# Editing a nanobody against a YCII-related protein

The target, a YCII-related domain-containing protein from Nocardiaceae: MFVISSTYTRPLERGETVVTEHLAFLDQCYDAGRFIASGPRHPFTGGLIIARGDDENEVRALMGNDPMVREGVAHYDYLHFHPSRAVHPDLVES

The starting nanobody: QVQLVESGGGLVQAGGSLRLSCAASGNVLWIFMGGWYRQTPGSQRELVATIRGFESNYAGNTNYVDSVKGRFTISGDNAKNTVYLQMSSLKPEDTAVYYCNLGVYLSGELGGYDYWGQGTQVTVSS

The predicted pose of the binder on its target:
């Protein structure tokens, strides 16, 4: 399982569609069962995603499809962890 | 850079309704988080309602303090840079100063900030 931290790397201007495209990418990942939770982090210079997966290269390849990465808006950092406790038992097995 | 303008407060009889508005002005790209809080003299500020994820194509996630569930509705409109609190079936216990808190991403900046309104008085007479 991964904690994925985003950091904004360039300012956005009004009229850019990259945010709308990013939200569609997140929806596809949620529909595919790839993401557990996500939202803005404090401070509000980025976000955080809790993602399934055991292979960092595969998770990095998935996140490379994010329009925010392709347009140079955000950078992702990855922390791989192995849940030993969870509210839902299926999270311990992933 | 951003100023919140609260409106819709005032005096209302018990059982009545009010709609609070909190509009963000300035270089706003969108509101990513909204909340309404209330405070009476001598008490801590209480969370009333929050909303997140109310962008186009996504349902907003709302949360309410138990005392207002079924009576109050929080909503957001990013086309107007505004968050609302619809208050119905008002009780004297709802009398307080109501504050909005908005998390806002800014055009031309690396991210966003949260901002507080100055507060609006709501008074519910019996």
């Amino acid at each position: 399982m991964f904690v994925i931290s985003s950091t904004y790397t360039r300012p956005l201007e009004r009229g850019e569609t990259v945010v709308t495209e990013h939200l569609a990418f997140l929806d596809q990942c949620y529909d595919a069962g790839r993401f557990i939770a996500s939202g803005p982090r404090h401070p509000f210079t980025g976000g955080l995603i809790i993602a399934r997966g055991d292979d960092e290269n595969e998770v990095r390849a998935l996140m490379g499809n994010d329009p925010m990465v392709r347009e140079g808006v955000a950078h992702y950092d990855y922390l791989h962890f192995h849940p030993s406790r969870a509210v839902h038992p299926d999270l311990v097995e992933s | 850079q951003v100023q919140l303008v609260e409106s819709g407060g005032g005096l209302v009889q018990a059982g009545g309704s009010l709609r609070l508005s909190c509009a963000a002005s300035g270089n706003v790209l969108w509101i990513f988080m909204g909340g309404w809080y209330r405070q009476t003299p001598g008490s801590q500020r209480e969370l009333v309602a929050t909303i997140r994820g109310f962008e186009s194509n996504y349902a907003g996630n709302t949360n309410y303090v138990d005392s207002v569930k079924g009576r109050f509705t929080i909503s957001g409109d990013n086309a107007k840079n505004t968050v609302y609190l619809q208050m119905s079936s008002l009780k004297p216990e709802d009398t307080a100063v109501y504050y909005c808190n908005l998390g806002v991403y800014l055009s031309g900046e690396l991210g966003g900030y949260d901002y507080w309104g100055q507060g609006t008085q709501v008074t519910v007479s019996s």

The site spans the target's strand and loop from Tyr8 to Arg14, a helical surface including Val19 and Leu23, and a patch from Pro40 to Phe44. Initially, the binder's CDR1 reaches all three, CDR2 rests on target Leu23, and CDR3 runs along target Tyr8 to Glu13 and across to Phe44.

All structures and binding effects here are computed, not measured. Numbering is sequential along each chain rather than by an antibody scheme. Every edit is made to the binder, and each variant is compared with the parent sequence, meaning the best design so far.

## CDR3 and CDR1 along the target's Tyr8 to Val19

Is the variant with tryptophan in place of Leu110 and leucine in place of Gly112 an improvement or a regression?

Result: A large predicted regression. In the parent, Leu110 lies along target Tyr8 to Pro11, and Gly112 shares a backbone hydrogen bond with target Phe44. The variant cannot be placed reliably on the target. Crowding is plausible, but neither edit can be singled out.

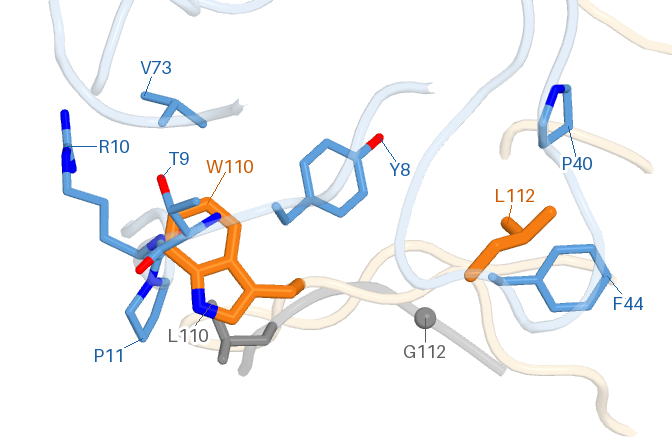
Tryptophan in place of Leu110 and leucine in place of Gly112, overlaid on the parent's pose near target Tyr8, Pro11 and Phe44, with old side chains gray, new ones orange and target residues blue. Only one of the repeated predictions is pictured each time, with dashes for its possible hydrogen bonds; only those that persist from model to model count as bonds in the text.

How do serine in place of Gly108 and tryptophan in place of Glu109 affect affinity?

Result: Predicted affinity falls sharply. The parent's Gly108 bonds backbone to backbone with target Leu12, while its Glu109 only grazes target Pro11 and Leu12. No dependable binding arrangement emerges, so the new contacts are unknown.

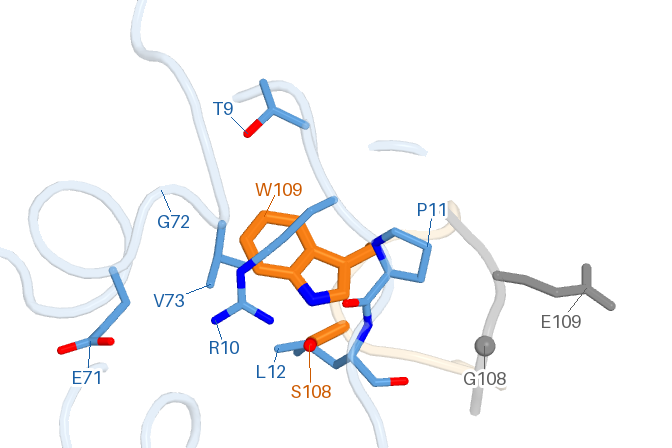
Serine in place of Gly108 and tryptophan in place of Glu109, overlaid on the parent's pose near target Pro11 and Leu12.

Would one anticipate weaker binding with histidine in place of Trp30 and arginine in place of Tyr105?

Result: No, better binding is predicted, and both edits enter the parent sequence. His30 keeps tryptophan's contact with target Val19, and Arg105 rests against target Tyr8 without tyrosine's hydrogen bond. In CDR2, Ser56 gains a hydrogen bond to target Asp27, and Tyr58 meets target Tyr30 and bonds to Asp31. These gains may outweigh packing lost at target Tyr8, Arg14 and Leu23, though neither edit alone can take credit.

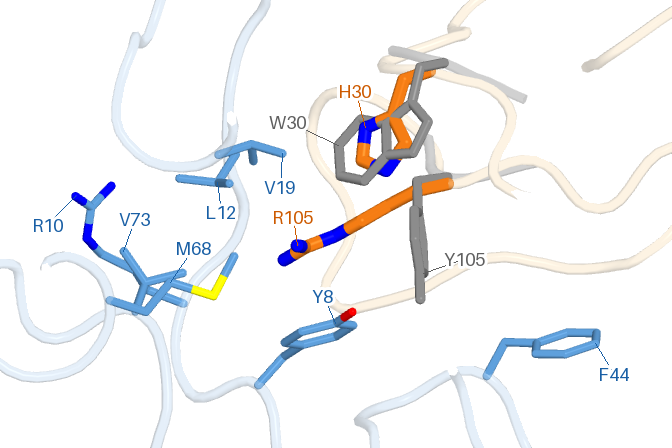
Histidine in place of Trp30 and arginine in place of Tyr105, with target Tyr8, Leu12 and Val19.

Would a variant with only serine in place of Gly108 outcompete this parent?

Result: No, it is predicted to lose heavily. Serine keeps the backbone bond to target Leu12 and adds a hydrogen bond to target Glu13, but CDR2 loses its new contacts with target Asp27, Tyr30 and Asp31. Glycine may permit a loop shape that lets both regions engage together.

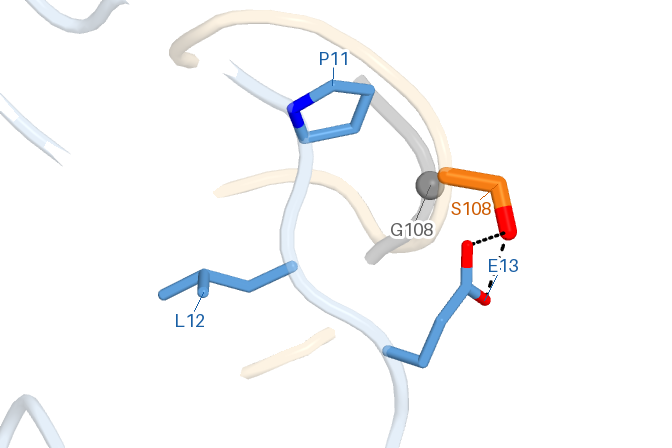
Serine in place of Gly108, beside target Pro11, Leu12 and Glu13.

What affinity change is expected with phenylalanine in place of His30 and glycine in place of Leu110?

Result: A large predicted decrease. In the parent, His30 contacts target Val19 and Leu110 covers target Thr9 to Pro11. Glycine has no side chain to provide that cover, but the variant's placement is too uncertain to reveal the cause.

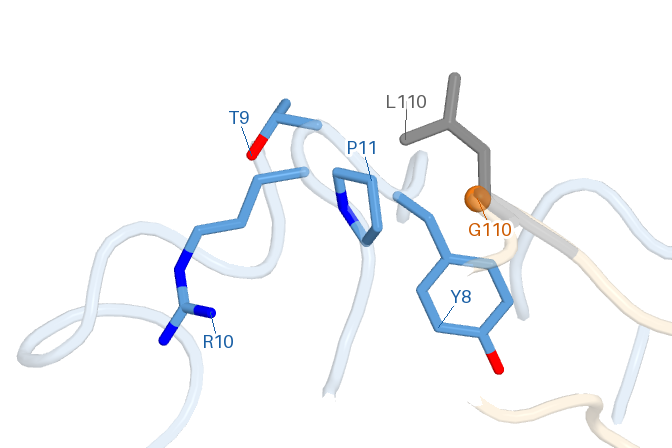
Glycine in place of Leu110, beside target Tyr8 to Pro11.

## The margins of CDR2 and CDR3

Does the variant with isoleucine in place of Glu55 and aspartate in place of Tyr113 hold the target more tightly?

Result: Seemingly not; its modelled grip loosens greatly. Glu55 only brushes target Asp27, whereas Ile55 settles against target Leu23. Binder position 113 hardly reaches target Phe44 before or after. These contacts do not explain the loss.

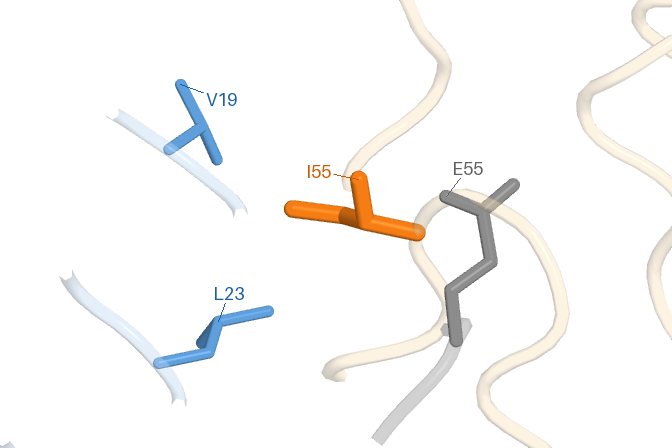
Isoleucine in place of Glu55 near target Val19 and Leu23, with the parent overlaid on the new pose.

Is tryptophan in place of Glu109, on its own, an improvement or a regression?

Result: A large regression in computed binding. Both side chains merely skim target Pro11 and Leu12, and binder Leu29 gains contact with target Arg14. The bulky ring finds little to cover, but why it costs so much is unclear.

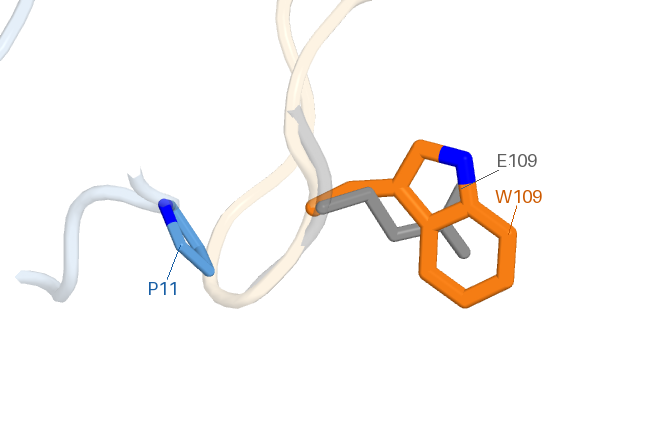
Tryptophan in place of Glu109, beside target Pro11.

## CDR3 around the target's Tyr8

What does leucine in place of Arg105 do to affinity?

Result: Predicted affinity increases, and the edit joins the parent sequence. Leucine lies against target Tyr8, as arginine does. Binder Leu110 regains target Tyr8 and binder Leu29 regains target Arg14, while binder Ser107 trades hydrogen bonds to target Glu13 and Arg14 for packing against Glu13. With target Leu12 and Val19 nearby, this spot probably suits a compact hydrophobic side chain better than a long, charged one.

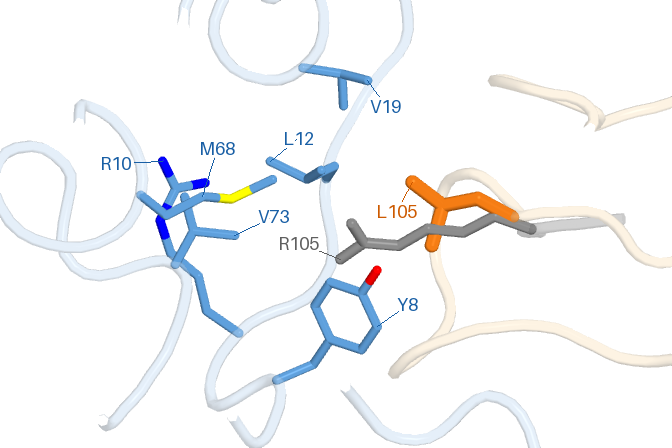
Leucine in place of Arg105, among target Tyr8, Leu12, Val19, Met68 and Val73.

Would one anticipate weaker binding with aspartate in place of Gly111?

Result: Yes, much weaker binding is predicted. Glycine scarcely meets target Tyr8 and Phe44, while aspartate presses against target Thr45. Among other shifts, binder Leu110 leaves target Pro11 and binder Asp114 loses a hydrogen bond to target His42, suggesting that the added side chain disturbs CDR3.

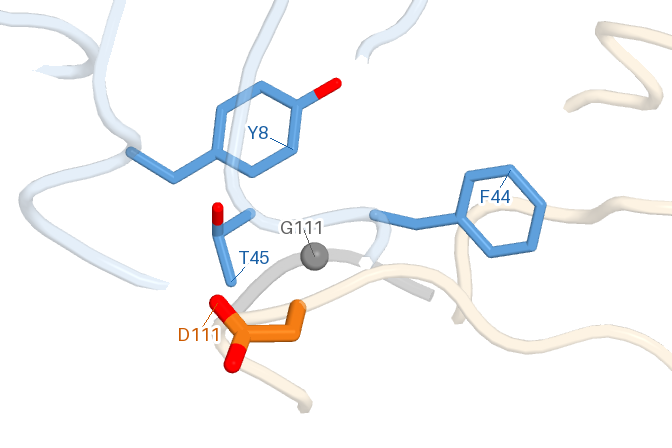
Aspartate in place of Gly111, near target Tyr8, Phe44 and Thr45.

Would the variant with alanine in place of Gly111 outcompete the parent sequence?

Result: No, it is expected to lose. Alanine only grazes target Phe44 and Thr45, so contacts explain little. Since even a methyl group carries a cost, the loop may need glycine's small size or backbone freedom.

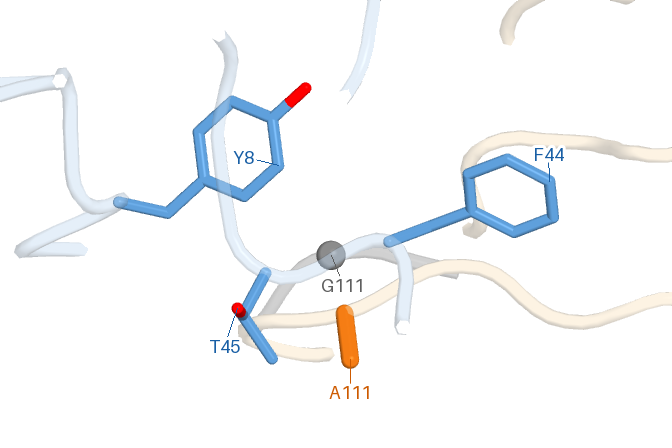
Alanine in place of Gly111, near target Tyr8, Phe44 and Thr45.

## The target's loops and helical face

What is the expected affinity change with tryptophan in place of Gly26?

Result: A predicted decrease. Tryptophan preserves the backbone hydrogen bond to target Arg14 and also leans against that residue. Binder Glu55 gains target Leu23, but binder Tyr58 lets go of target Asp27, Tyr30 and Asp31. That distant loss may outweigh the local gain.

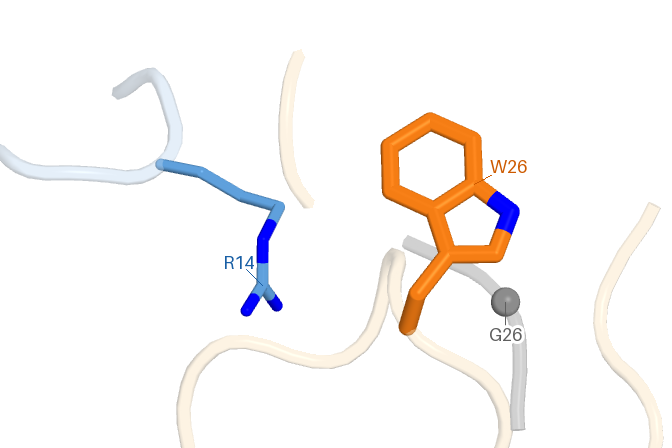
Tryptophan in place of Gly26, beside target Arg14.

Does the binder hold on more tightly with threonine in place of Ser56 and leucine in place of Asp114?

Result: Seemingly not; its predicted grip loosens. Threonine retains serine's hydrogen bond to target Asp27. Leucine cannot make aspartate's bond to target His42 and hardly reaches target Phe44. Binder Phe32 also loses target Phe44, and binder Leu110 loses target Pro11. Position 114 looks the likelier cause, although the edits are not separated.

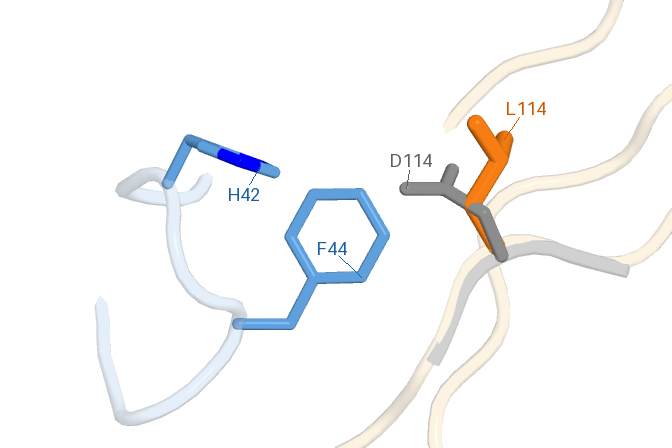
Leucine in place of Asp114, beside target His42 and Phe44.

Is glycine in place of Leu110, by itself, an improvement or a regression?

Result: A regression in predicted binding. Leucine spans target Tyr8, Thr9, Arg10 and Pro11, whereas glycine makes only glancing contact there. The leucine side chain probably contributes by burying this stretch of surface.

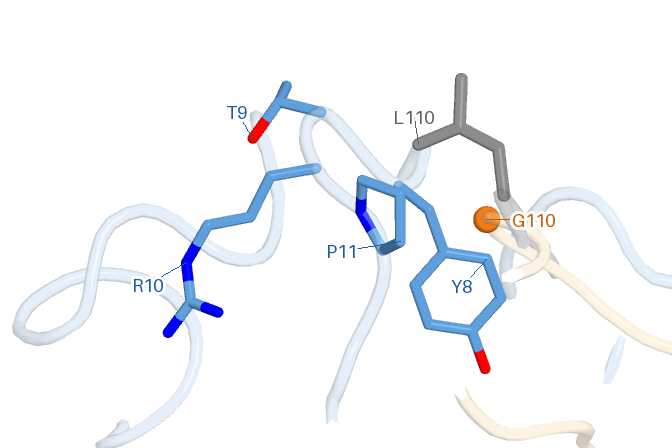
Glycine in place of Leu110, with target Tyr8, Thr9, Arg10 and Pro11.

How do aspartate in place of Ser56 and tyrosine in place of Leu105 affect affinity?

Result: Computed affinity drops steeply. Tyrosine keeps the packing against target Tyr8 and adds a hydrogen bond to it. Aspartate loses serine's bond to target Asp27 and finds no lasting partner, while binder Tyr58 releases target Tyr30 and Asp31. Repulsion from the acidic helix is plausible, but tyrosine may also contribute.

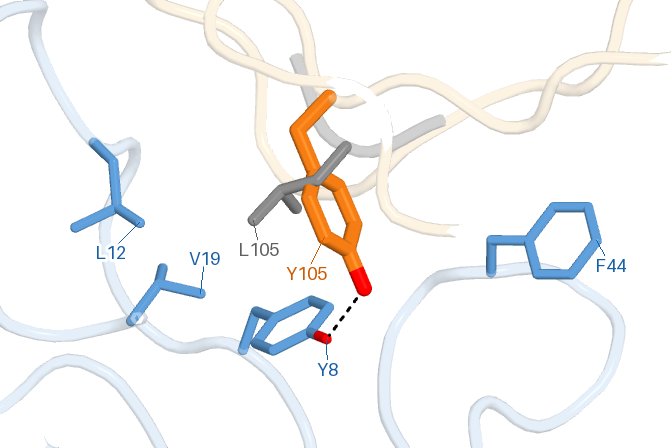
Tyrosine in place of Leu105, among target Tyr8, Leu12, Val19 and Phe44.

Would one anticipate weaker binding with valine in place of Leu29 and lysine in place of Tyr58?

Result: Yes, weaker binding is expected. The shorter valine keeps target Leu12 but loses Arg14. Lysine exchanges tyrosine's broad contact with target Asp27, Tyr30 and Asp31 for a salt bridge to Asp27, which loses its bond to binder Ser56. The charge pair and new bonds from binder Ser107 to the target backbone apparently fail to compensate.

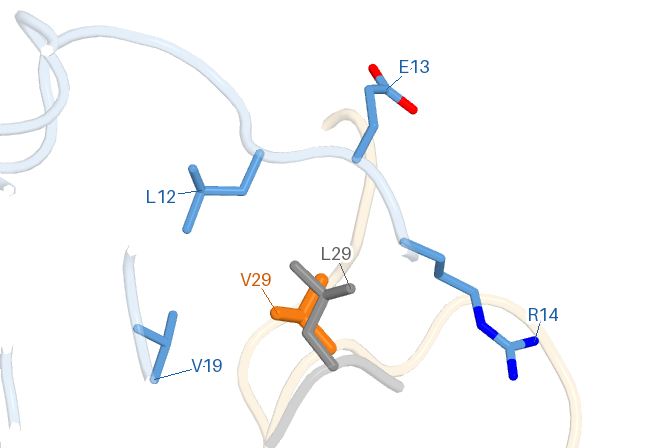
Valine in place of Leu29, near target Leu12 and Arg14.

## CDR3 at the target's His42 and Phe44

Would the variant with tryptophan in place of Asp114 outcompete the parent sequence?

Result: No, it is predicted to lose by a wide margin. Tryptophan still hydrogen-bonds to target His42 and now packs there instead of against target Phe44. CDR1 contacts also rearrange: Met33 shifts from target Phe44 to Pro40, which binder Phe32 leaves. Both replacements for Asp114 reduce coverage of target Phe44, which may be their shared weakness.

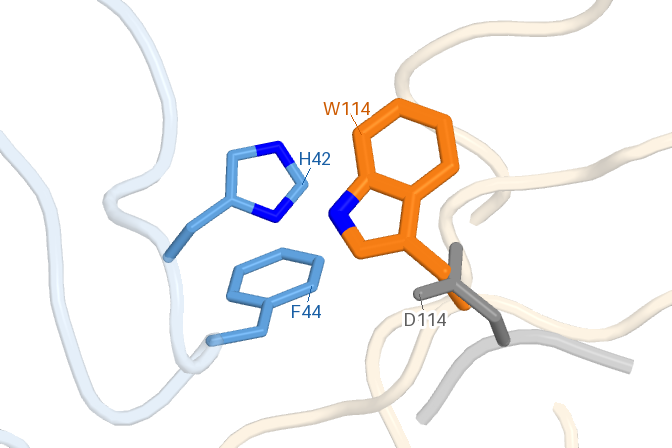
Tryptophan in place of Asp114, beside target His42 and Phe44.

What affinity change is expected with glutamine in place of Gly112?

Result: A large predicted decrease. Glutamine keeps the backbone bond to target Phe44, packs against target Tyr8 and Phe44, and hydrogen-bonds to Tyr8. However, binder Asp114 loses its bond to target His42. Accommodating a side chain here may strain the loop despite the added contacts.

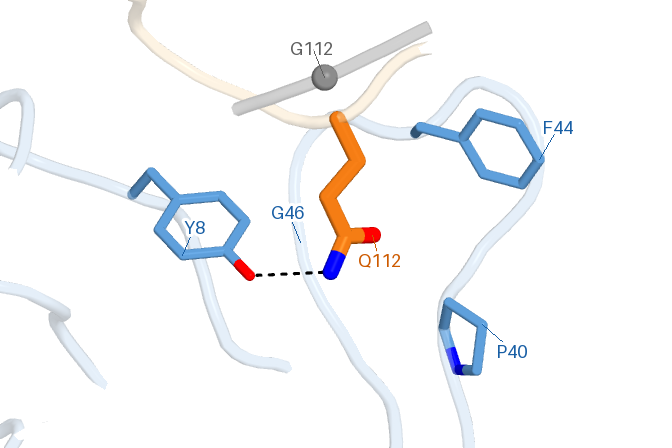
Glutamine in place of Gly112, among target Tyr8, Pro40, Phe44 and Gly46.

## The whole interface

The best design carries histidine in place of Trp30 and leucine in place of Tyr105. It is predicted to bind far better than the starting nanobody, with a confidently modelled interface.

Its sequence: QVQLVESGGGLVQAGGSLRLSCAASGNVLHIFMGGWYRQTPGSQRELVATIRGFESNYAGNTNYVDSVKGRFTISGDNAKNTVYLQMSSLKPEDTAVYYCNLGVLLSGELGGYDYWGQGTQVTVSS

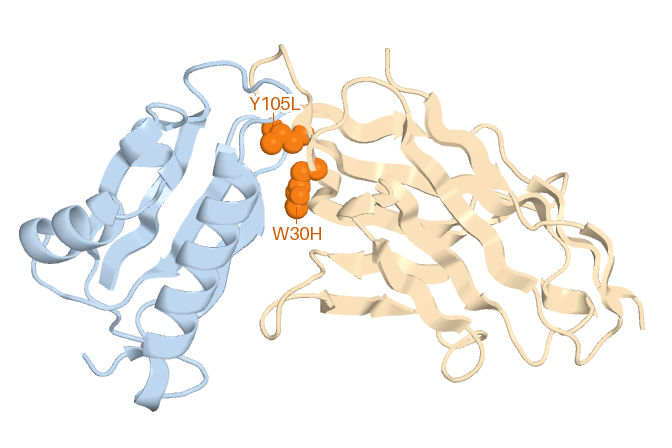
The final complex, with the target pale blue, the binder pale orange and side chains that differ from the start as orange spheres.

The predictions favor leucine at binder positions 105 and 110, giving hydrophobic cover to target Tyr8 and the adjoining loop. They favor glycine at binder positions 108, 111 and 112, with 108 and 112 bonding to the backbone of target Leu12 and Phe44. Binder Asp114 suits target His42 and Phe44, alongside nonpolar Phe32 and Met33 from CDR1. On the helical face, the favored design sets His30 against target Val19, a small hydroxyl side chain at position 56 against target Asp27, and aromatic Tyr58 against target Tyr30 and Asp31.

The predictions disfavor replacing the CDR3 glycines, putting tryptophan at binder positions 26, 109 or 114 and, less certainly, bringing negative charge to position 56. They also caution against trusting a new local contact when it comes at the expense of contacts elsewhere on the target.